Researcher: What surface does this nanobody cover on its target, a DUF2203 domain-containing protein from Actinomycetota?

The target is: MGRIFTVEEARALMPALLERADEFVSLRGDLAELVRDLREHGVSESGGLPEAKAFEARLDEILGWFEAHGIEIKGVAPLLVDFPSVLDGVSVRLCWLEGDRDLAWYHREDLGFAGRRPLRRA

The starting nanobody is: QVQLVETGGGLVQPGGSLRLSCTASGFNFRFYSLTWYRQAPGKQRELVAVIFPFDGTTNYTDSVRGRFTISRDNTKNMVYLQMNSLKPEDTAVYYCNVFHRDSWGQGTQVTVSS

Modelled complex:
């Protein structure tokens, strides 16, 4: 039902994806530290619950970018996203995991991350 | 679309307990902080408790700390509020929500009276 990507289309989005993923990871860490400090000490240099709410709102906006482009979010700690695609007539997911430098992996739609295989270079 | 439906409210005597439940749908529940808010008659809605994703860290408003416990079940898309040692000042409509969201459901009425 959603968008189907060619490998070229998915790779074209990688610069934008990596930028957003970097921001997501940074904010996720900031939120985690803020929340822990509030629980353990009652205060944080980064602020209180209003600041935590703002961090989460920004994280949600970033996830919205993935969704708006038809990219499936499979996890957020670590960040794991899939581009729905078709390779050789088979429904697959072109997948990107936090820390990947490019889009280099896929798995069949009916398998999860455990079925992950390398994409061929162009 | 996001839907959160609260249940479990009722009438209880001071010192009593209630457990509120919230069923969530229409979003990736496990990715977000879940909250309980309350609104007493004539007052502004206030945050009561939040449970953050991932490690389940919680935070509470001072007036309920030690008495209320928020929890979540990511497999059932449920969030709970266990309320112990209830006081008349806990009387309010209770709402669950995603932490950053500001659209509200019907809530569930909790009345604590002798």
């Amino acid at each position: 039902m959603g968008r189907i990507f060619t490998v070229e289309e998915a790779r074209a989005l990688m610069p934008a994806l990596l930028e957003r993923a970097d921001e997501f990871v940074s904010l996720r860490g900031d939120l985690a530290e803020l929340v822990r400090d509030l629980r353990e000490h009652g205060v944080s240099e980064s602020g209180g619950l209003p600041e935590a709410k703002a961090f989460e709102a920004r994280l949600d906006e970033i996830l919205g970018w993935f969704e708006a482009h038809g990219i499936e979010i499979k996890g957020v700690a670590p960040l794991l996203v899939d581009f729905p695609s078709v390779l050789d007539g088979v429904s697959v997911r072109l997948c990107w995991l936090e820390g990947d430098r490019d889009l280099a992996w896929y798995h069949r739609e009916d398998l999860g991350f455990a079925g992950r295989r390398p994409l061929r270079r162009a | 679309q996001v839907q959160l439906v609260e249940t479990g409210g009722g009438l209880v005597q001071p010192g009593g307990s209630l457990r509120l439940s919230c069923t969530a749908s229409g979003f990736n529940f496990r990715f977000y902080s879940l909250t309980w808010y309350r609104q007493a008659p004539g007052k502004q809605r206030e945050l009561v408790a939040v449970i953050f994703p991932f490690d389940g860290t919680t935070n509470y408003t001072d007036s309920v700390r030690g008495r209320f416990t928020i929890s979540r079940d990511n497999t059932k898309n449920m969030v709970y509020l266990q309320m112990n040692s209830l006081k008349p000042e806990d009387t309010a409509v209770y709402y669950c929500n995603v932490f950053h969201r500001d659209s509200w459901g019907q809530g569930t009425q909790v009345t604590v009276s002798s």

Modeller: It covers two helical stretches and a neighbouring strand and loop, where hydrophobic patches lie among charged side chains. Every structure and binding outcome here is computed, not measured. Numbering is sequential along each chain, not an antibody scheme.

Researcher: What does F54I+T57V do in CDR2?

Modeller: It is predicted to impair binding, so the start remains the working design. F54 originally rests against target R28, V76 and A77, and T57 against target V35 and R39. The candidate cannot be placed reliably, leaving it unclear whether losing the ring or the hydroxyl matters.

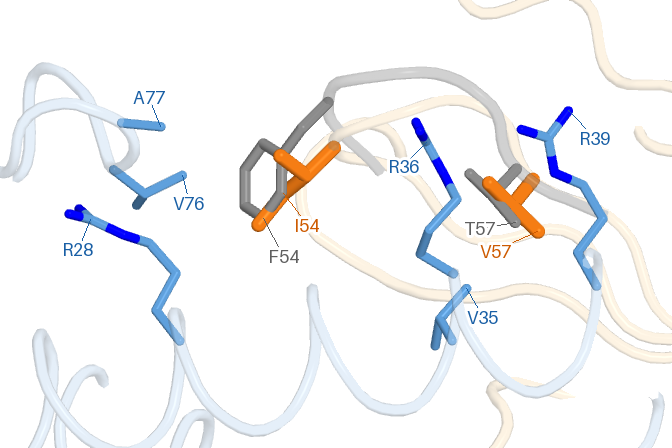
F54I+T57V near target R28, V35, R39 and V76, with old side chains gray, new ones orange and target residues blue. In every panel, a dashed line is a polar contact in that particular model; the discussion ignores those that don't recur across predictions.

Researcher: And S33Y in CDR1?

Modeller: That is expected to hurt badly. S33 hydrogen-bonds to target E56 through both backbone and side chain. No dependable binding mode emerges with tyrosine, whose ring may be too large here.

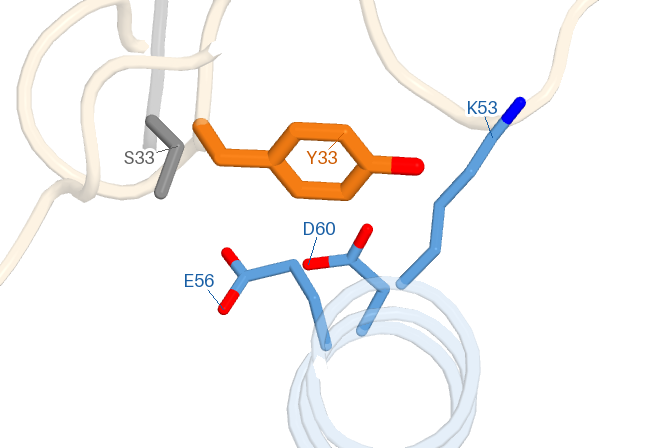
S33Y beside target K53, E56 and D60.

Researcher: What about F52G+F99L, in CDR2 and CDR3?

Modeller: The pair is predicted to be strongly deleterious. F52 covers target V35 and A52, while F99 covers target L49, A52 and K53. Removing both rings probably strips away hydrophobic packing, though the candidate's placement is uncertain.

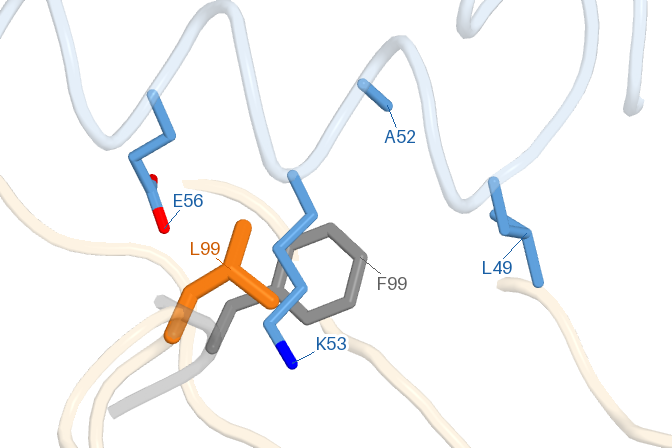
F99L overlaid on the working design's pose, near target L49, A52 and K53.

Researcher: How does S33R+F54Y+N59G fare?

Modeller: Binding is predicted to be greatly impaired, with no trustworthy pose. This changes the serine bonded to target E56, adds a hydroxyl to the ring at 54, and removes the CDR2 side chain touching target L49. Any of these could be responsible.

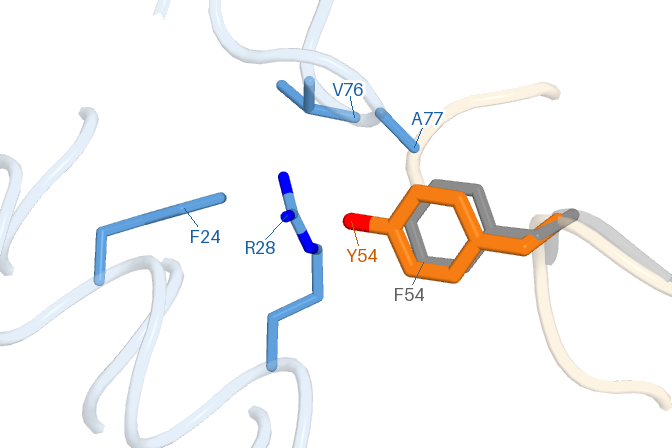
F54Y overlaid on the working design's pose, near target F24, R28, V76 and A77.

Researcher: And Y32H+P53S, in CDR1 and CDR2?

Modeller: It is predicted to be neutral and is not kept. Histidine preserves tyrosine's hydrogen bond to target D60, but not its packing. P53 only grazes target E56, and serine finds no lasting partner. F99 gains contact with target E56, while S33 loses its backbone bond and F54 leaves target A77.

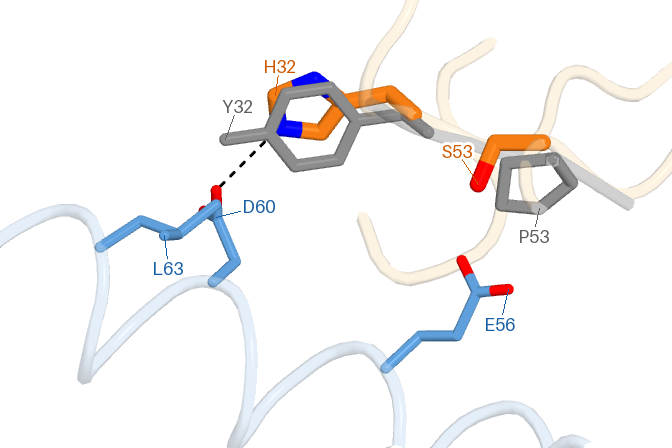
Y32H+P53S with target E56, D60 and L63.

Researcher: What of N28T+Y32H+F54I?

Modeller: This is expected to hurt considerably. N28, in CDR1, merely brushes target E67, so replacing the aromatics against target D60 and V76 seems the likelier cause. Without a reliable complex, the contacts cannot settle it.

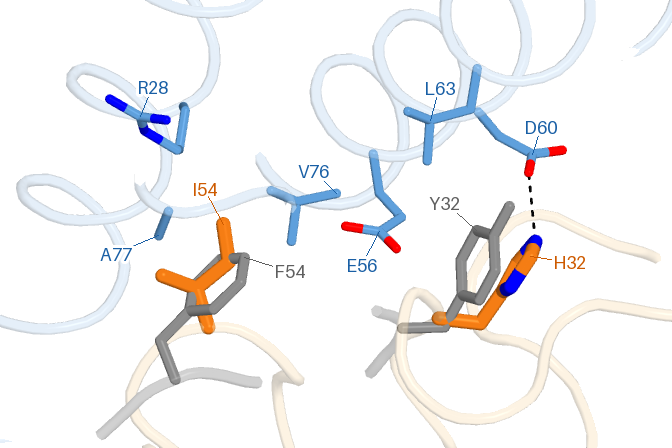
F54I and Y32H near target R28, D60, V76 and A77.

Researcher: And F52Y+T57Q?

Modeller: It is predicted to be highly deleterious, with no clear binding mode. Both original residues touch target V35. Larger side chains with polar tips may suit that hydrophobic spot poorly, but their effects are not separated.

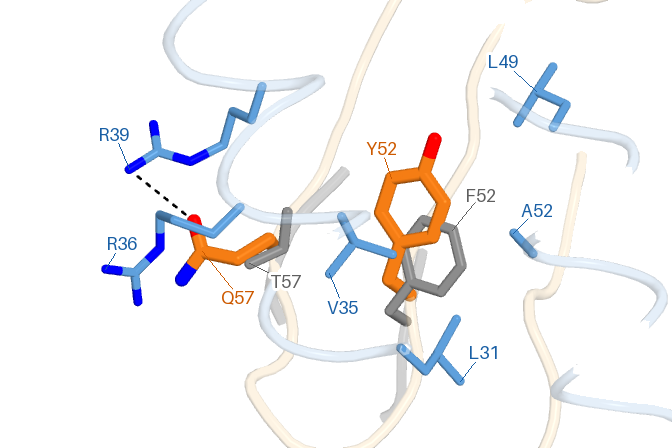
F52Y+T57Q around target V35, R39 and A52.

Researcher: What happens with F31W+G56N+R101K, one mutation in each CDR?

Modeller: It is predicted to improve binding and becomes the working design. W31 keeps a larger ring against target I73 and V76, though contact with target G75 goes. K101 forms a salt bridge to target D60 that arginine lacks, while binder position 56 stays unengaged. R30 loses its hydrogen bond to the target's K74 backbone, and F54 leaves target R28. The tryptophan or the salt bridge could explain the gain.

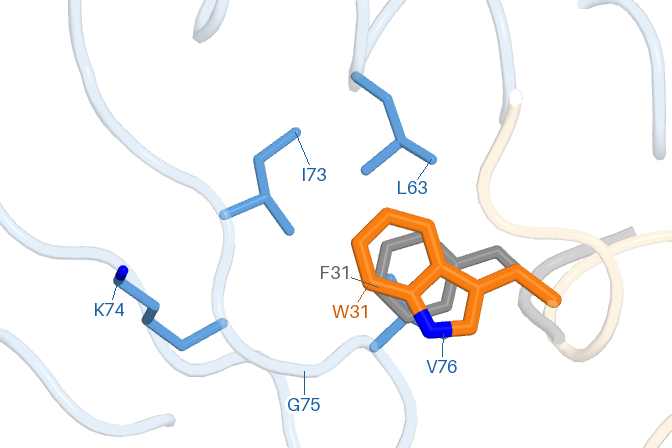
F31W beside target L63, I73, G75 and V76.

Researcher: From there, what does T57L+H100I do?

Modeller: It is predicted to be beneficial, and both mutations carry forward. L57 adds target R36 to the V35 and R39 contacts. In CDR3, I100 still lies against target E56, A57 and D60, without histidine's hydrogen bond. F54 leaves target V76 and A77, and D55 loses its salt bridge to target R36. Better nonpolar packing may outweigh these losses, since even charged residues offer carbon stems to lean on.

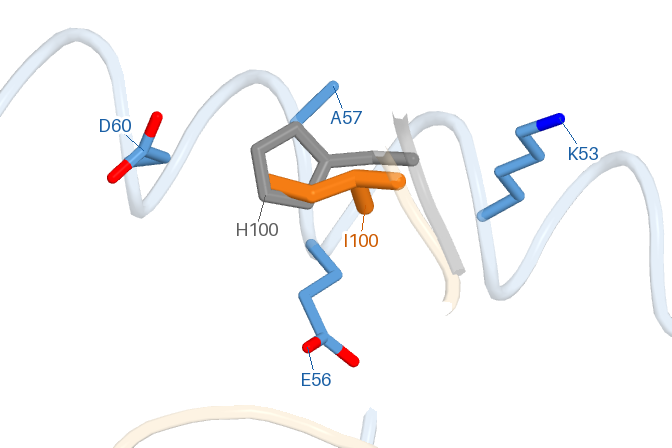
H100I with target K53, E56, A57 and D60.

Researcher: And N59R alone?

Modeller: It is predicted to impair binding severely. N59 sits against target L49, and the arginine candidate has no convincing placement. A long, positive side chain may fit poorly by that leucine, with target R39 nearby.

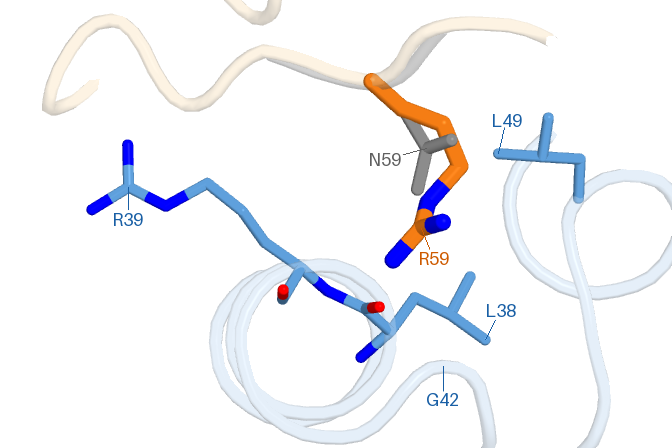
N59R overlaid on the working design's pose, near target L38, R39 and L49.

Researcher: How about N28T+F54I?

Modeller: This is expected to help, and it becomes the working design. Binder position 28 makes no stable contact either way. F54 by now lies against target L31 and A32; isoleucine keeps the latter, and D55 regains its salt bridge to target R36. Earlier candidates containing F54I fare worse, but they have other accompanying mutations and replace a ring still touching target V76. Context probably matters.

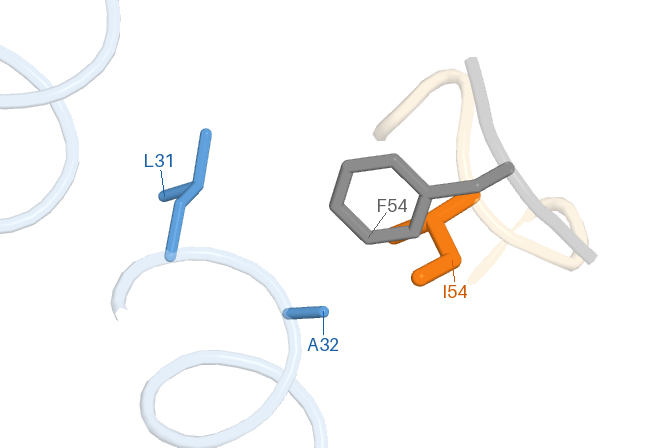
F54I beside target L31 and A32.

Researcher: What does P53S+N59R+I100H do?

Modeller: It is predicted to be very deleterious, and the nanobody sits differently. Position 59 leaves target L49 for salt bridges with target D60 and E67. Position 100 moves from the target's D60 helix to its R28 and A32, and the previously unengaged position 53 hydrogen-bonds to target E56. New polar contacts need not mean a better design, and N59R, unfavorable alone, is a plausible cause.

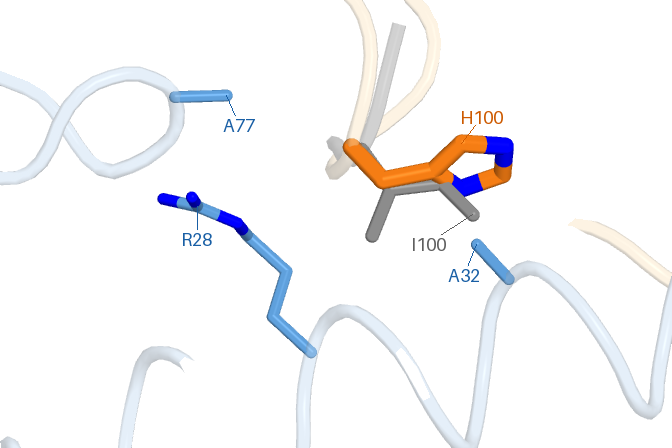
I100H near target R28, A32 and A77, with the working design overlaid on the candidate's pose.

Researcher: And L57Y?

Modeller: Binding is predicted to improve, so tyrosine is kept. It retains target V35 and R39 and trades target R36 for L38. I54 now reaches target V35, and D55 adds a salt bridge to target R39. The broad ring may seat CDR2 better on this helix, outweighing the loss of S33's backbone bond, K101's salt bridge and I100's contact with target K53.

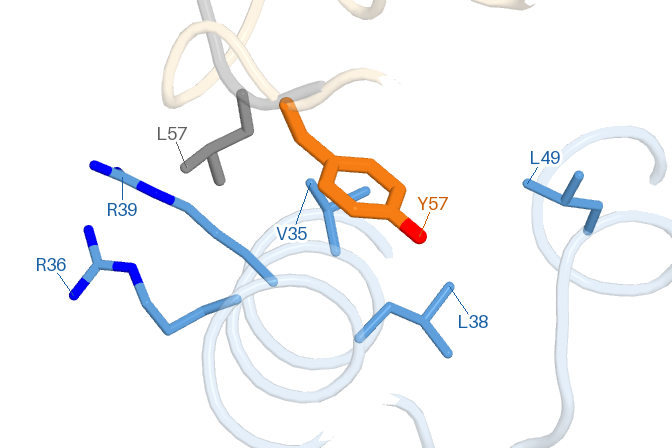
L57Y among target V35, R36, L38 and R39.

Researcher: What about the reversion T28N?

Modeller: It is predicted to be neutral, and T28 stays. Neither residue holds onto the target, although F99 loses contact with target A52. This suggests that F54I supplies the gain from N28T+F54I.

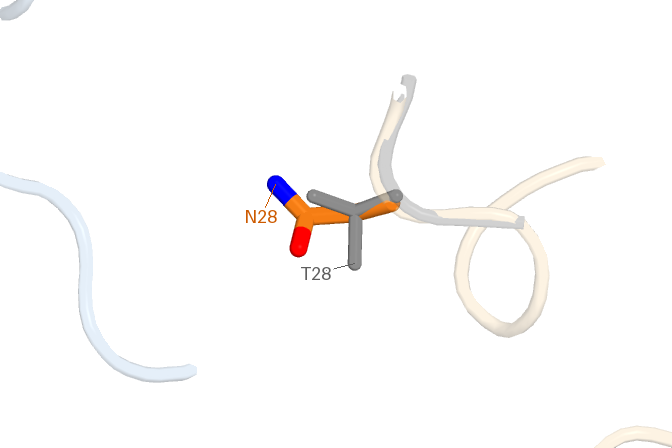
T28N, with no target residue close enough to draw.

Researcher: And the reversion K101R?

Modeller: Little change in binding is expected, so K101 remains. Lysine now only skims target D60, and arginine has no steady partner, so this position seems to contribute little at this stage.

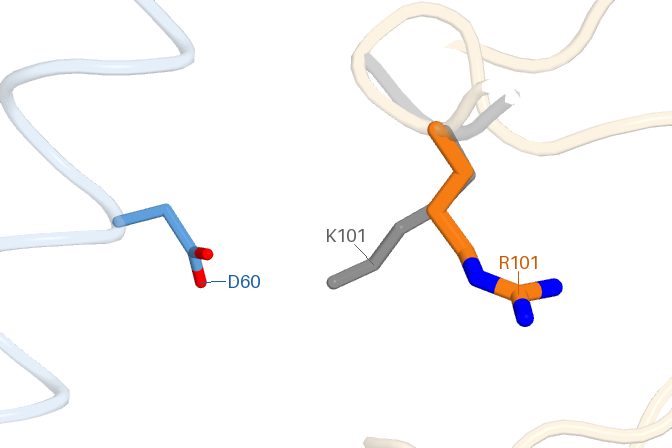
K101R near target D60.

Researcher: How does Y32F+I100F+K101R fare?

Modeller: It is expected to hurt greatly. F32 loses the hydrogen bond to target D60 and lies against target E56, L59, D60 and L63. F100 keeps isoleucine's partners, and R101 forms a salt bridge to target D60. However, W31 leaves target L63 and I73, and N59 leaves target L49. Since K101R alone is neutral, one or both phenylalanines probably disturb the wider fit.

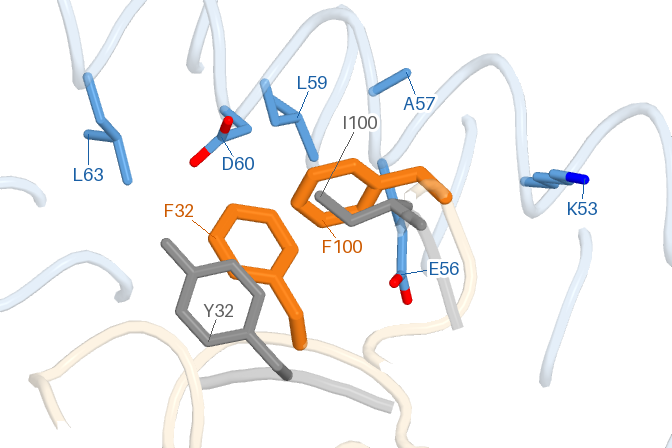
I100F and Y32F with target E56, A57, L59, D60 and L63.

Researcher: And S33G+Y57F?

Modeller: That is predicted to impair binding sharply, leaving no reliable pose. Glycine removes the side chain bonded to target E56, and phenylalanine removes the hydroxyl from the ring against target V35, L38 and R39. I suspect the lost serine bond, but neither mutation is isolated.

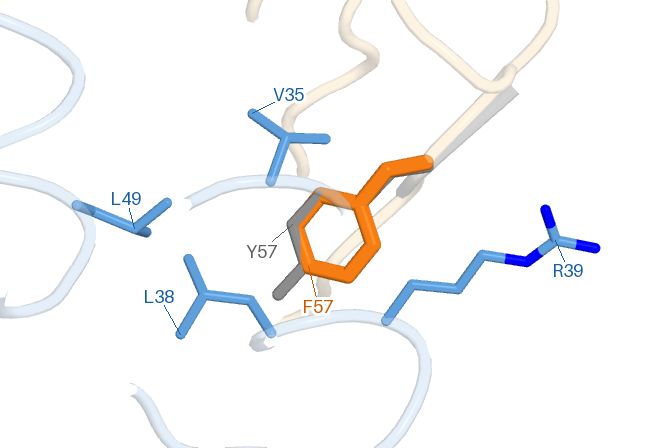
Y57F near target V35, L38, R39 and L49.

Researcher: What about I54L+N59L?

Modeller: The pair is predicted to be strongly deleterious. Position 54 swaps target A32 and V35 for R28, while L59 adds target L38 and R39 to L49. S33 and Y57 gain hydrogen bonds, but V50 and F52 lose target L49, and F52 also loses target A52. CDR2 appears to sacrifice its central packing.

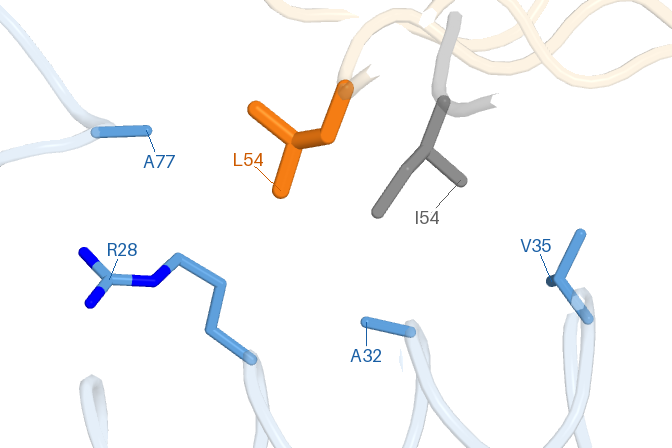
I54L with target R28, A32, V35 and A77.

Researcher: Which design is best overall?

Modeller: The one carrying N28T+F31W+F54I+G56N+T57Y+H100I+R101K. It is predicted to bind far better than the start, with a confidently modelled interface.

Its sequence is: QVQLVETGGGLVQPGGSLRLSCTASGFTFRWYSLTWYRQAPGKQRELVAVIFPIDNYTNYTDSVRGRFTISRDNTKNMVYLQMNSLKPEDTAVYYCNVFIKDSWGQGTQVTVSS

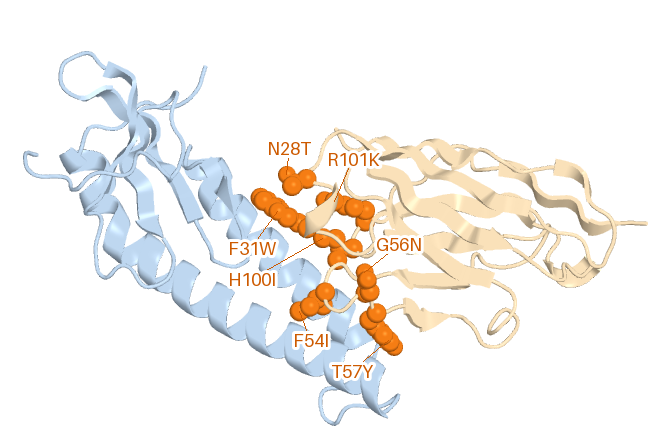
The whole final complex, with the target pale blue, the binder pale orange and side chains differing from the start as orange spheres.

Researcher: So what does this target want from a binder?

Modeller: The predictions favor hydrophobic packing in all three CDRs. W31 covers target L63, I73 and V76. V50, F52 and F99 gather around target L49, I54 and Y57 flank target V35, and I100 lies by target A57. They also favor particular polar partners: a small hydrogen-bonding serine at 33 for target E56, a hydrogen-bond donor at 32 for target D60, and acidic D55 for target R36 and R39. Asparagine remains preferred at 59, while binder positions 28 and 101 tolerate the conservative swaps examined.

They argue against tyrosine at 33 and arginine at 59. Less certainly, because the mutations come in groups, they disfavor removing the rings at 52 and 99, putting phenylalanine at both 32 and 100, and buying new contacts at the expense of packing around target L49.